A protein surface made mostly of loops poses an awkward chemical problem. Backbone groups, greasy side chains and charges lie side by side, and a binder has to repay each polar group for the water it displaces. That was the situation on our target, a cyanobacterial thioredoxin, and the binder was a nanobody.

The target sequence: MSTVPYIKDSEFDSILTYEGPVVVDFTAPWCGPCRKISPLMEQLAEDYKDRVQVVKIDIDADKATAKKYTIRSIPAVLIFKGGELVENIVGVAPYEKFTAALEQQLQG

The starting nanobody: QVQLVETGGGLVQPGGSLRLSCTASGFSIIDYMMNWVRQAPGKGLEWLSGIMGEEAYIYYADSVKGRFTISRDNAKNTLYLQMNSLQPDDTAVYFCAKAKNDGEFIIDLEALDIWGQGTQVTVSS

The predicted pose of the binder on its target:
């Protein structure tokens, strides 16, 4: 059951208009360590349903957004709020790092 | 002190083989993507191969696939590159290099933060 969609570069600006945090997982199907992040992104999307938007970008299929944000390695999870980048989590990280970052952005 | 030291370069005839070694100190190579990169005379850097994670995910550039084999000995903290069927256009300085962050697969050479000094490989009659 995968609820985290892939988006294209052309959809990126639109997704950032979401009212609430937006989590963007830069990934690729061939990336071994990215497979450790994918289930965490699914869990994050479920746990924060209706408060957070979680999406993926395949860096082979859609290259412009990764270039814009100077993504030099994967997995890379960028968190946006109000259209602005607020967190950048590179490499494999525990679930708690993502939830802590989101809770900081949901306060207020 | 974080350091990478390459050895095993030299002069070899076309069709020959060499095995390069890269010994790491100051960090554990199993934690990072470890890479081989080369620079031929008058050329830019060319990524060749990488290995990462406890699962030992292995990747090759098309230019060396089938001829070069990356491996590692985690107990010796050493990375290897077995190079077979060498041709004159394989002549280059060969570097080992480490990804900056734990658990990342590099997609840009600027993500490599620690480099060895390089070892010269010359393929000539």

Every structure here was computed, and the effect of each change was inferred from those predictions rather than measured. Numbering runs sequentially along each chain, without an antibody scheme.

At the start, the nanobody's CDR2 loop lay against target W30, G32, P33 and K36, while its CDR3 loop paired backbone to backbone with target R72 and I74. Each trial altered the best design so far, which I'll call the template.

The first trial combined Y59->M in CDR2 with E104->W in CDR3, and the predicted call was: worse. Binder Y59 had hydrogen-bonded to the backbone of target W30 and G32, while E104 had hydrogen-bonded to target S73 and leaned on V90. The variant could not be placed reliably, so neither change could be singled out.

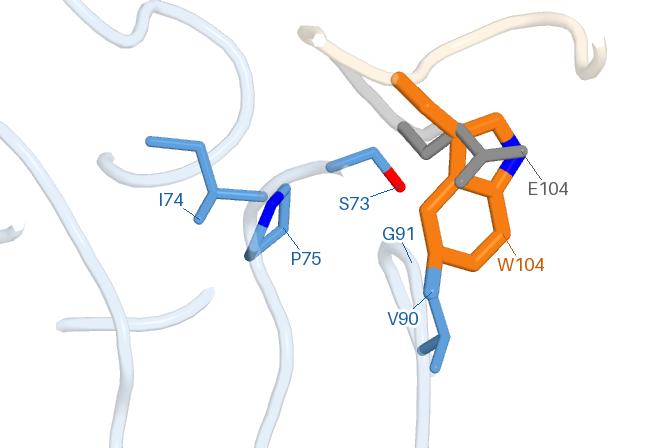
E104->W near target S73, V90 and G91, with the old side chain gray, the new one orange and the target's residues blue. Throughout, dashed lines are the polar contacts of just the one model drawn; a bond that most other predictions lack is treated as absent in the text.

So here was the deal with F105->N, in CDR3: it was predicted to bind about the same. The phenylalanine had rested on target W30, and the asparagine met W30, C31 and P33. Both made a backbone hydrogen bond with target I74, which suggested that an aromatic ring was dispensable here. The template stayed.

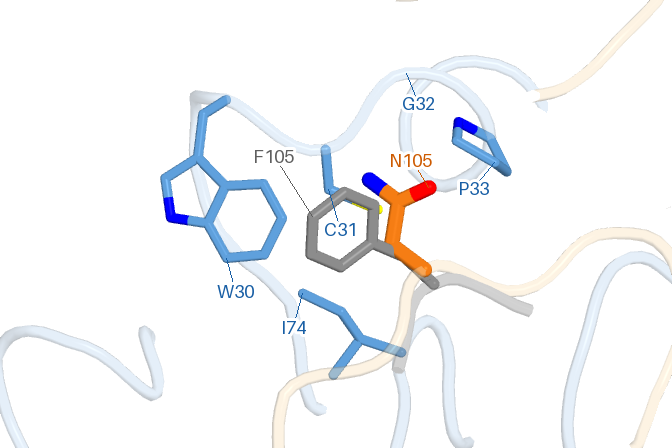
F105->N beside target W30, C31, P33 and I74.

Next, D102->S and E104->Y were examined, and modelled binding was diminished. In CDR3, D102 had only grazed target G91 and V92, whereas E104 had engaged S73 and V90. No dependable structure emerged to show what the replacements did.

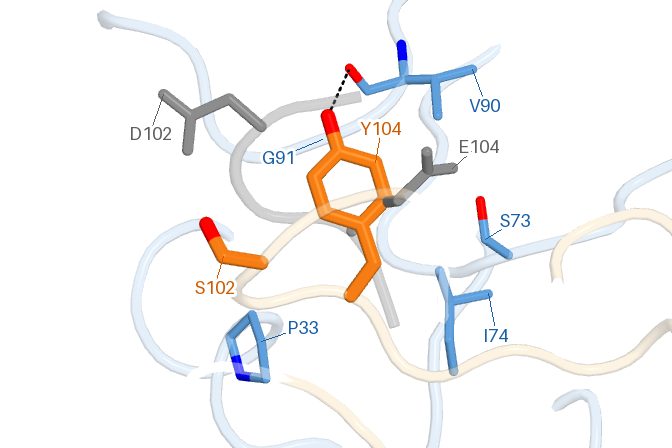
E104->Y and D102->S with target S73, V90 and G91.

With A111->G, later in CDR3, recognition of the target was predicted to deteriorate. The alanine had sat against target R72. Glycine removes the methyl group and loosens the backbone, and either might have mattered, though the variant's placement was too uncertain to tell.

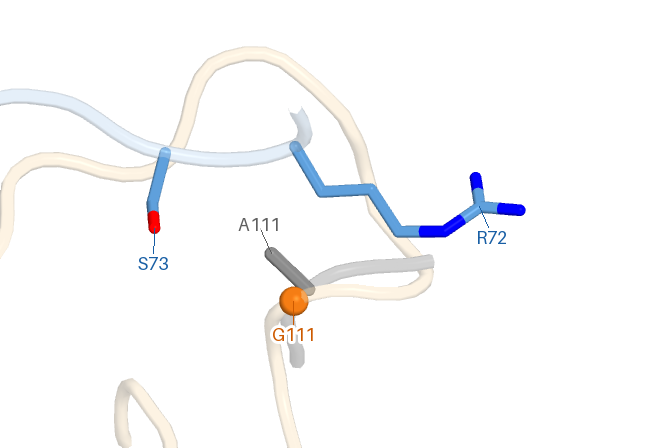
A111->G next to target R72 and S73.

Now note E104->A, which was expected to strengthen the complex greatly. The glutamate's hydrogen bond to target S73 disappeared, and the alanine merely brushed S73, I74, V90 and G91. Meanwhile, binder D108 gained a salt bridge with target R72. My reading is that a long, charged side chain cost more in this spot than its hydrogen bond repaid, and that a small one let the loop settle. This variant became the template.

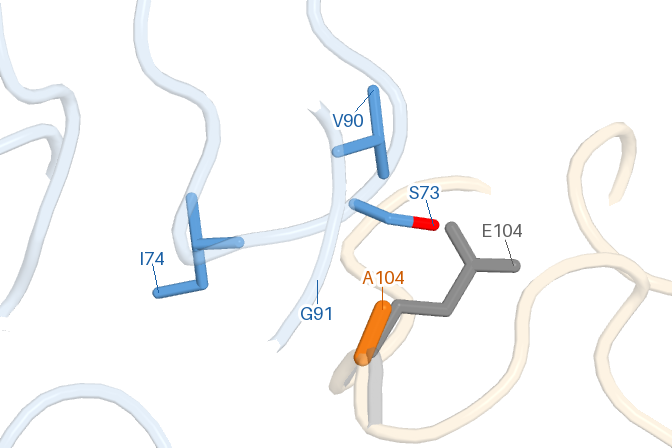
E104->A among target S73, I74, V90 and G91.

For D102->P with F105->M, the computed call was: better. Position 102 remained at the fringe, near target V90 and G91. At 105, side-chain contact with target W30 and I74 gave way to contact with W30 and C31, while the backbone bond to I74 held. Proline may have stiffened the loop, or flexible methionine may have fitted the surface more closely. Both changes were carried forward.

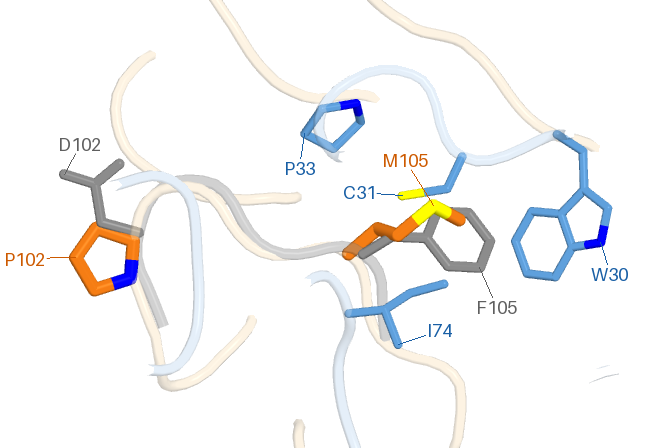
F105->M and D102->P, shown with target W30, C31, P33 and I74.

The story with Y59->I was that predicted binding stayed about the same. Isoleucine, having no hydroxyl, gave up the hydrogen bonds to the backbone of target W30 and G32. It lay against W30 instead, as binder I107 now did too. Nonpolar contact may have offset the loss, and the template kept its tyrosine.

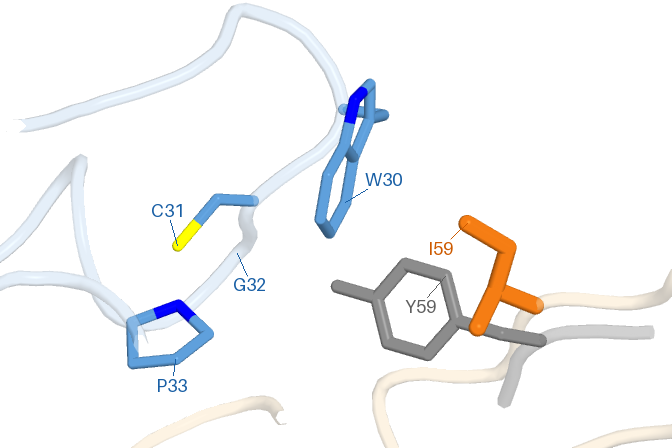
Binder Y59->I beside target W30 and G32.

When Y59->L and I107->R were examined together, computed binding was sharply diminished. The leucine traded tyrosine's hydrogen bonds for contact with target W30, much as isoleucine had. In CDR3, I107 had nestled among target I59, I71, R72 and I74. Arginine still touched target I59 and R72 and hydrogen-bonded to the I71 backbone, but it lost I74, and binder D108 lost its backbone bond to R72. I suspect the charge suited this greasy patch poorly, although the trial did not isolate it.

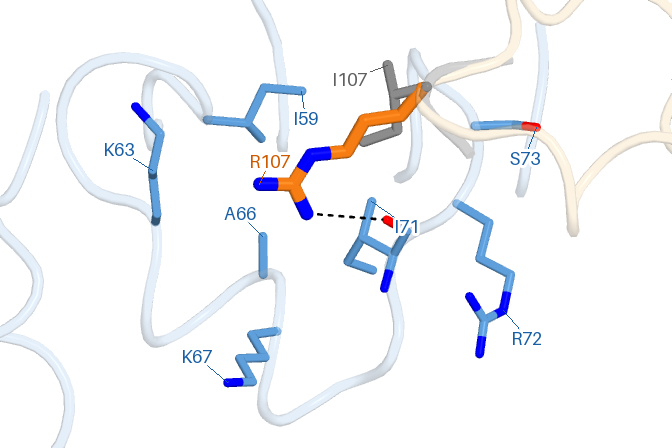
I107->R with target I59, I71 and R72.

Once G103->L and I107->D were made, recognition was expected to deteriorate badly. Binder G103 had shared a backbone hydrogen bond with target V92, and I107 had covered the nonpolar patch. The model offered no trustworthy arrangement for the variant. Crowding at 103 and burial of a carboxylate at 107 were both plausible costs.

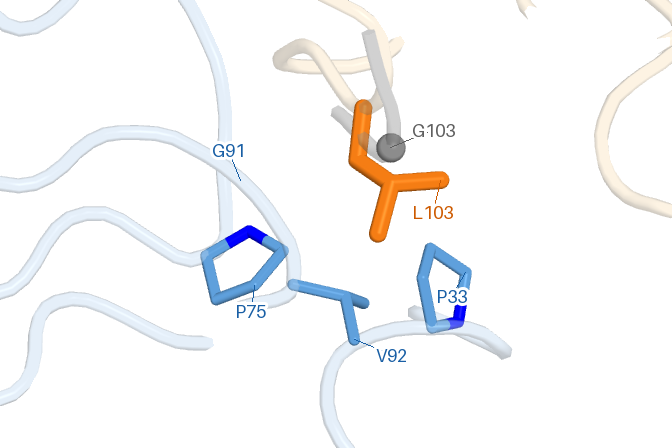
G103->L laid onto the earlier design's pose, near target P33, P75, G91 and V92.

Note next A104->Y, which was expected to weaken the complex severely. Alanine had made only glancing contact with target S73, I74, V90 and G91, and with tyrosine the binding geometry became uncertain. Because this change came alone, it suggested that light contact need not mean room for a ring.

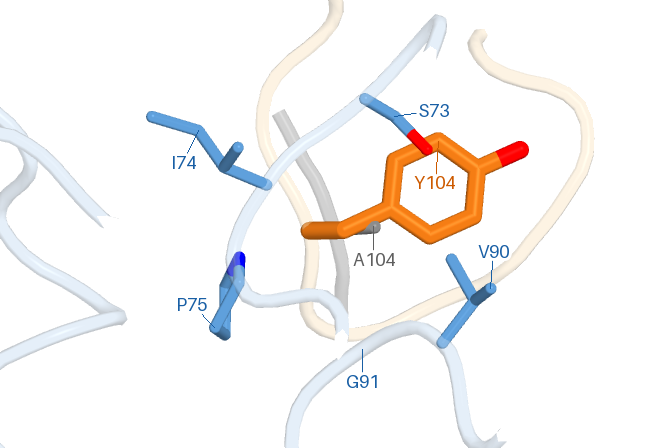
A104->Y among target S73, I74, V90 and G91.

On A104->V with I106->V, the predicted call was: far worse. Binder position 106 skimmed target R72 and S73 both before and after. Valine at 104 pressed on target S73 and V90, which alanine had hardly reached. The extra contact may have been crowding by a branched side chain, though a cost at 106 could not be excluded.

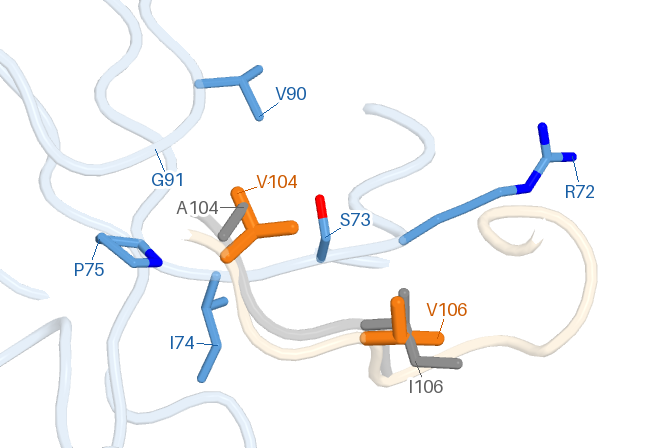
A104->V and I106->V with target R72, S73 and V90.

Here was the deal with Y59->D: in the model, it bound about as well as the template. The hydrogen bonds to target W30 and G32 vanished, and aspartate found no lasting partner, while binder I107 again reached W30. Apparently the complex depended little on the tyrosine. The change was not kept.

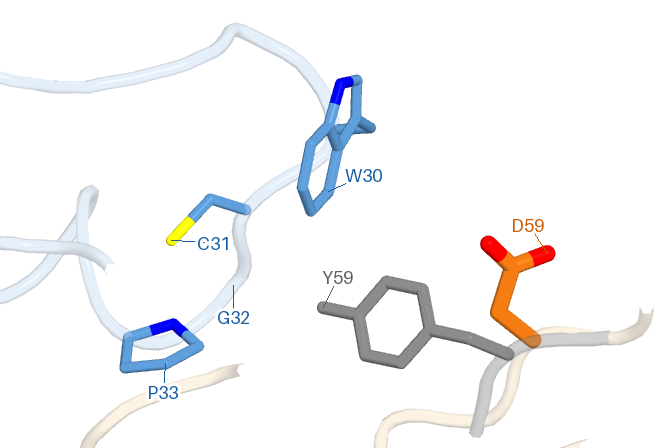
Binder Y59->D near target W30 and G32.

Then A104->W and I106->Q were examined, and predicted binding was greatly diminished. The old residues had touched the target only lightly, around S73, and the new ones could not be positioned with confidence. The result fitted a size limit at 104 without separating it from the glutamine's effect.

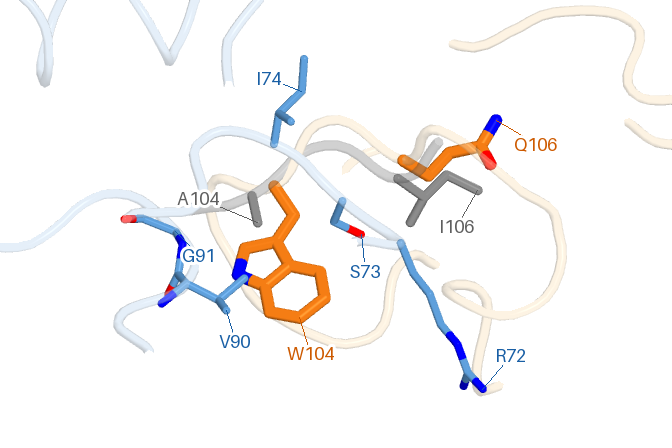
A104->W and I106->Q alongside target R72, S73 and V90.

With A104->G and M105->V in place, recognition was predicted to continue essentially unaltered. Glycine, like alanine, scarcely met the target. Valine kept methionine's contacts and added side-chain contact with target P33 and I74. Binder I107 picked up target W30, while Y59 lost its bond to that residue's backbone. Gains and losses may have cancelled, and the template stood.

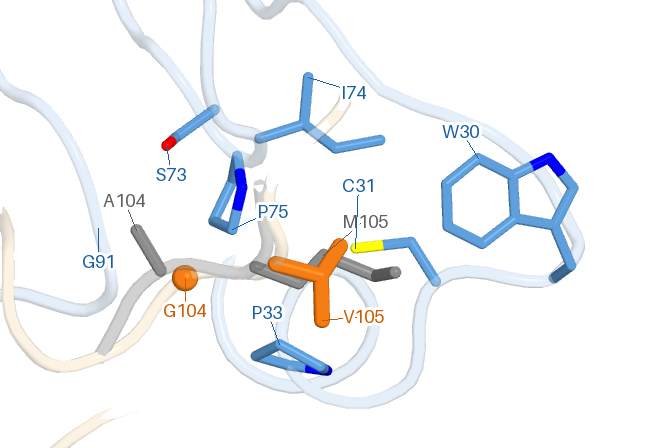
M105->V and A104->G with target W30, C31, P33 and I74.

Take note of A104->I with D108->S, a pair expected to weaken the complex greatly. Isoleucine bore against target S73 and V90, and binder N101 lost its contact with V90. Serine at 108 preserved the backbone bond to target R72 but could not replace aspartate's salt bridge. Crowding, lost charge pairing or both could have been responsible.

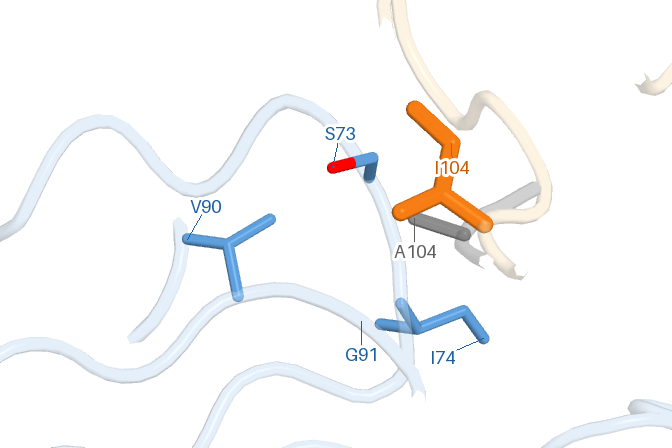
A104->I beside target S73, I74, V90 and G91.

For G103->L with A111->Y, the modelled call was: far worse. Leucine retained the backbone bond to target V92, and tyrosine, like alanine, rested on target R72. However, R72 lost its backbone bond with binder D108 and its close packing with binder E110. Added bulk at either position may have pushed the loop out of alignment.

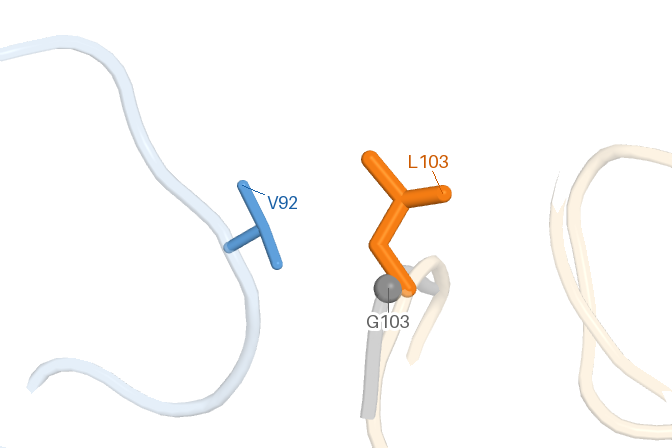
G103->L next to target V92.

As for G103->L with I107->W, that variant was predicted to bind far worse. Both positions kept their backbone bonds, and leucine added contact with target V92. Tryptophan touched target W30, I59 and R72 but gave up I71 and I74. Perhaps a flat ring fitted the patch less well than isoleucine, though leucine at 103 was again a suspect.

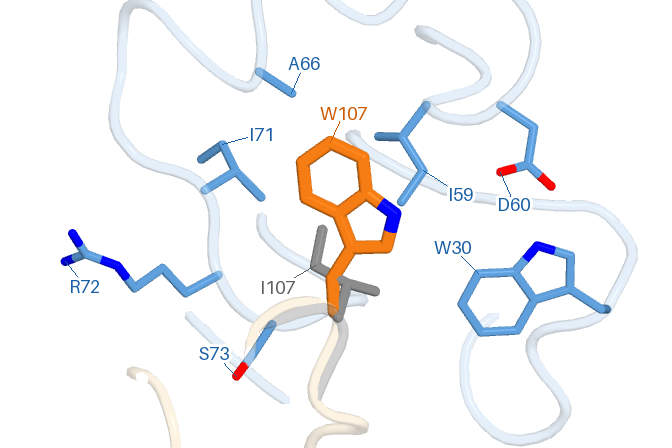
I107->W among target W30, I59, I71 and R72.

M52->V in CDR2 was examined together with M105->V, and predicted binding was enhanced. Valine at 52 lay on target P33, as methionine had. Valine at 105 added P33 to its contacts with target W30 and C31 and kept the backbone bond to I74, while binder I107 gained W30. Compact side chains may have covered this surface at a lower cost in flexibility. Neither change was tested alone, and both entered the template.

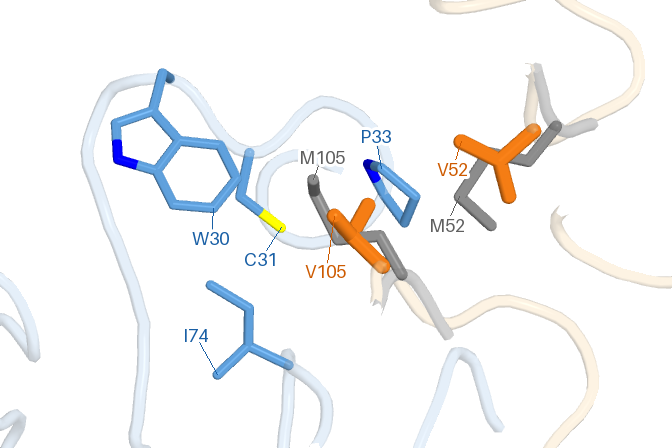
M105->V and M52->V with target W30, C31, P33 and I74.

That variant was the best of the series. It carried M52->V, D102->P, E104->A and F105->V, ranked far above the start, and had a confidently predicted interface.

Its sequence: QVQLVETGGGLVQPGGSLRLSCTASGFSIIDYMMNWVRQAPGKGLEWLSGIVGEEAYIYYADSVKGRFTISRDNAKNTLYLQMNSLQPDDTAVYFCAKAKNPGAVIIDLEALDIWGQGTQVTVSS

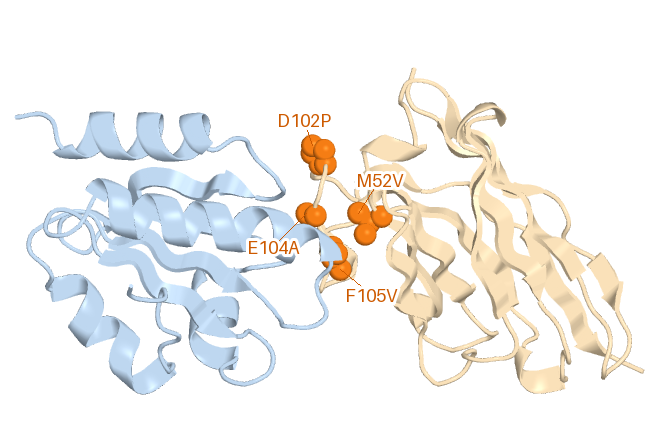
The whole final complex, with the target pale blue, the binder pale orange and the side chains that differ from the start as orange spheres.

So what did this target want from a binder? The predictions favored a CDR3 that paired backbone to backbone, joining binder 103 to target V92, 105 to I74, and 107 and 108 to R72. They favored isoleucine at 107, on the nonpolar patch around target I59, I71 and I74. Around target R72, they favored keeping the acidic D108 and E110 and the small A111. The clearest preference was for a tiny residue at 104, namely alanine, with glycine tolerated in one pairing.

Binder 105 was more forgiving, and the top design used valines there and at 52 against target P33. Binder 59 accepted quite different side chains. Binder E55 paired with target K36 and Y57 lay over G32 and P33, but neither was varied. The predictions argued against bulk or branching at 104 and glycine at 111. With less certainty, since these changes came in pairs, they also disfavored leucine at 103, a charge or a large ring at 107, loss of the acid at 108, and tyrosine at 111.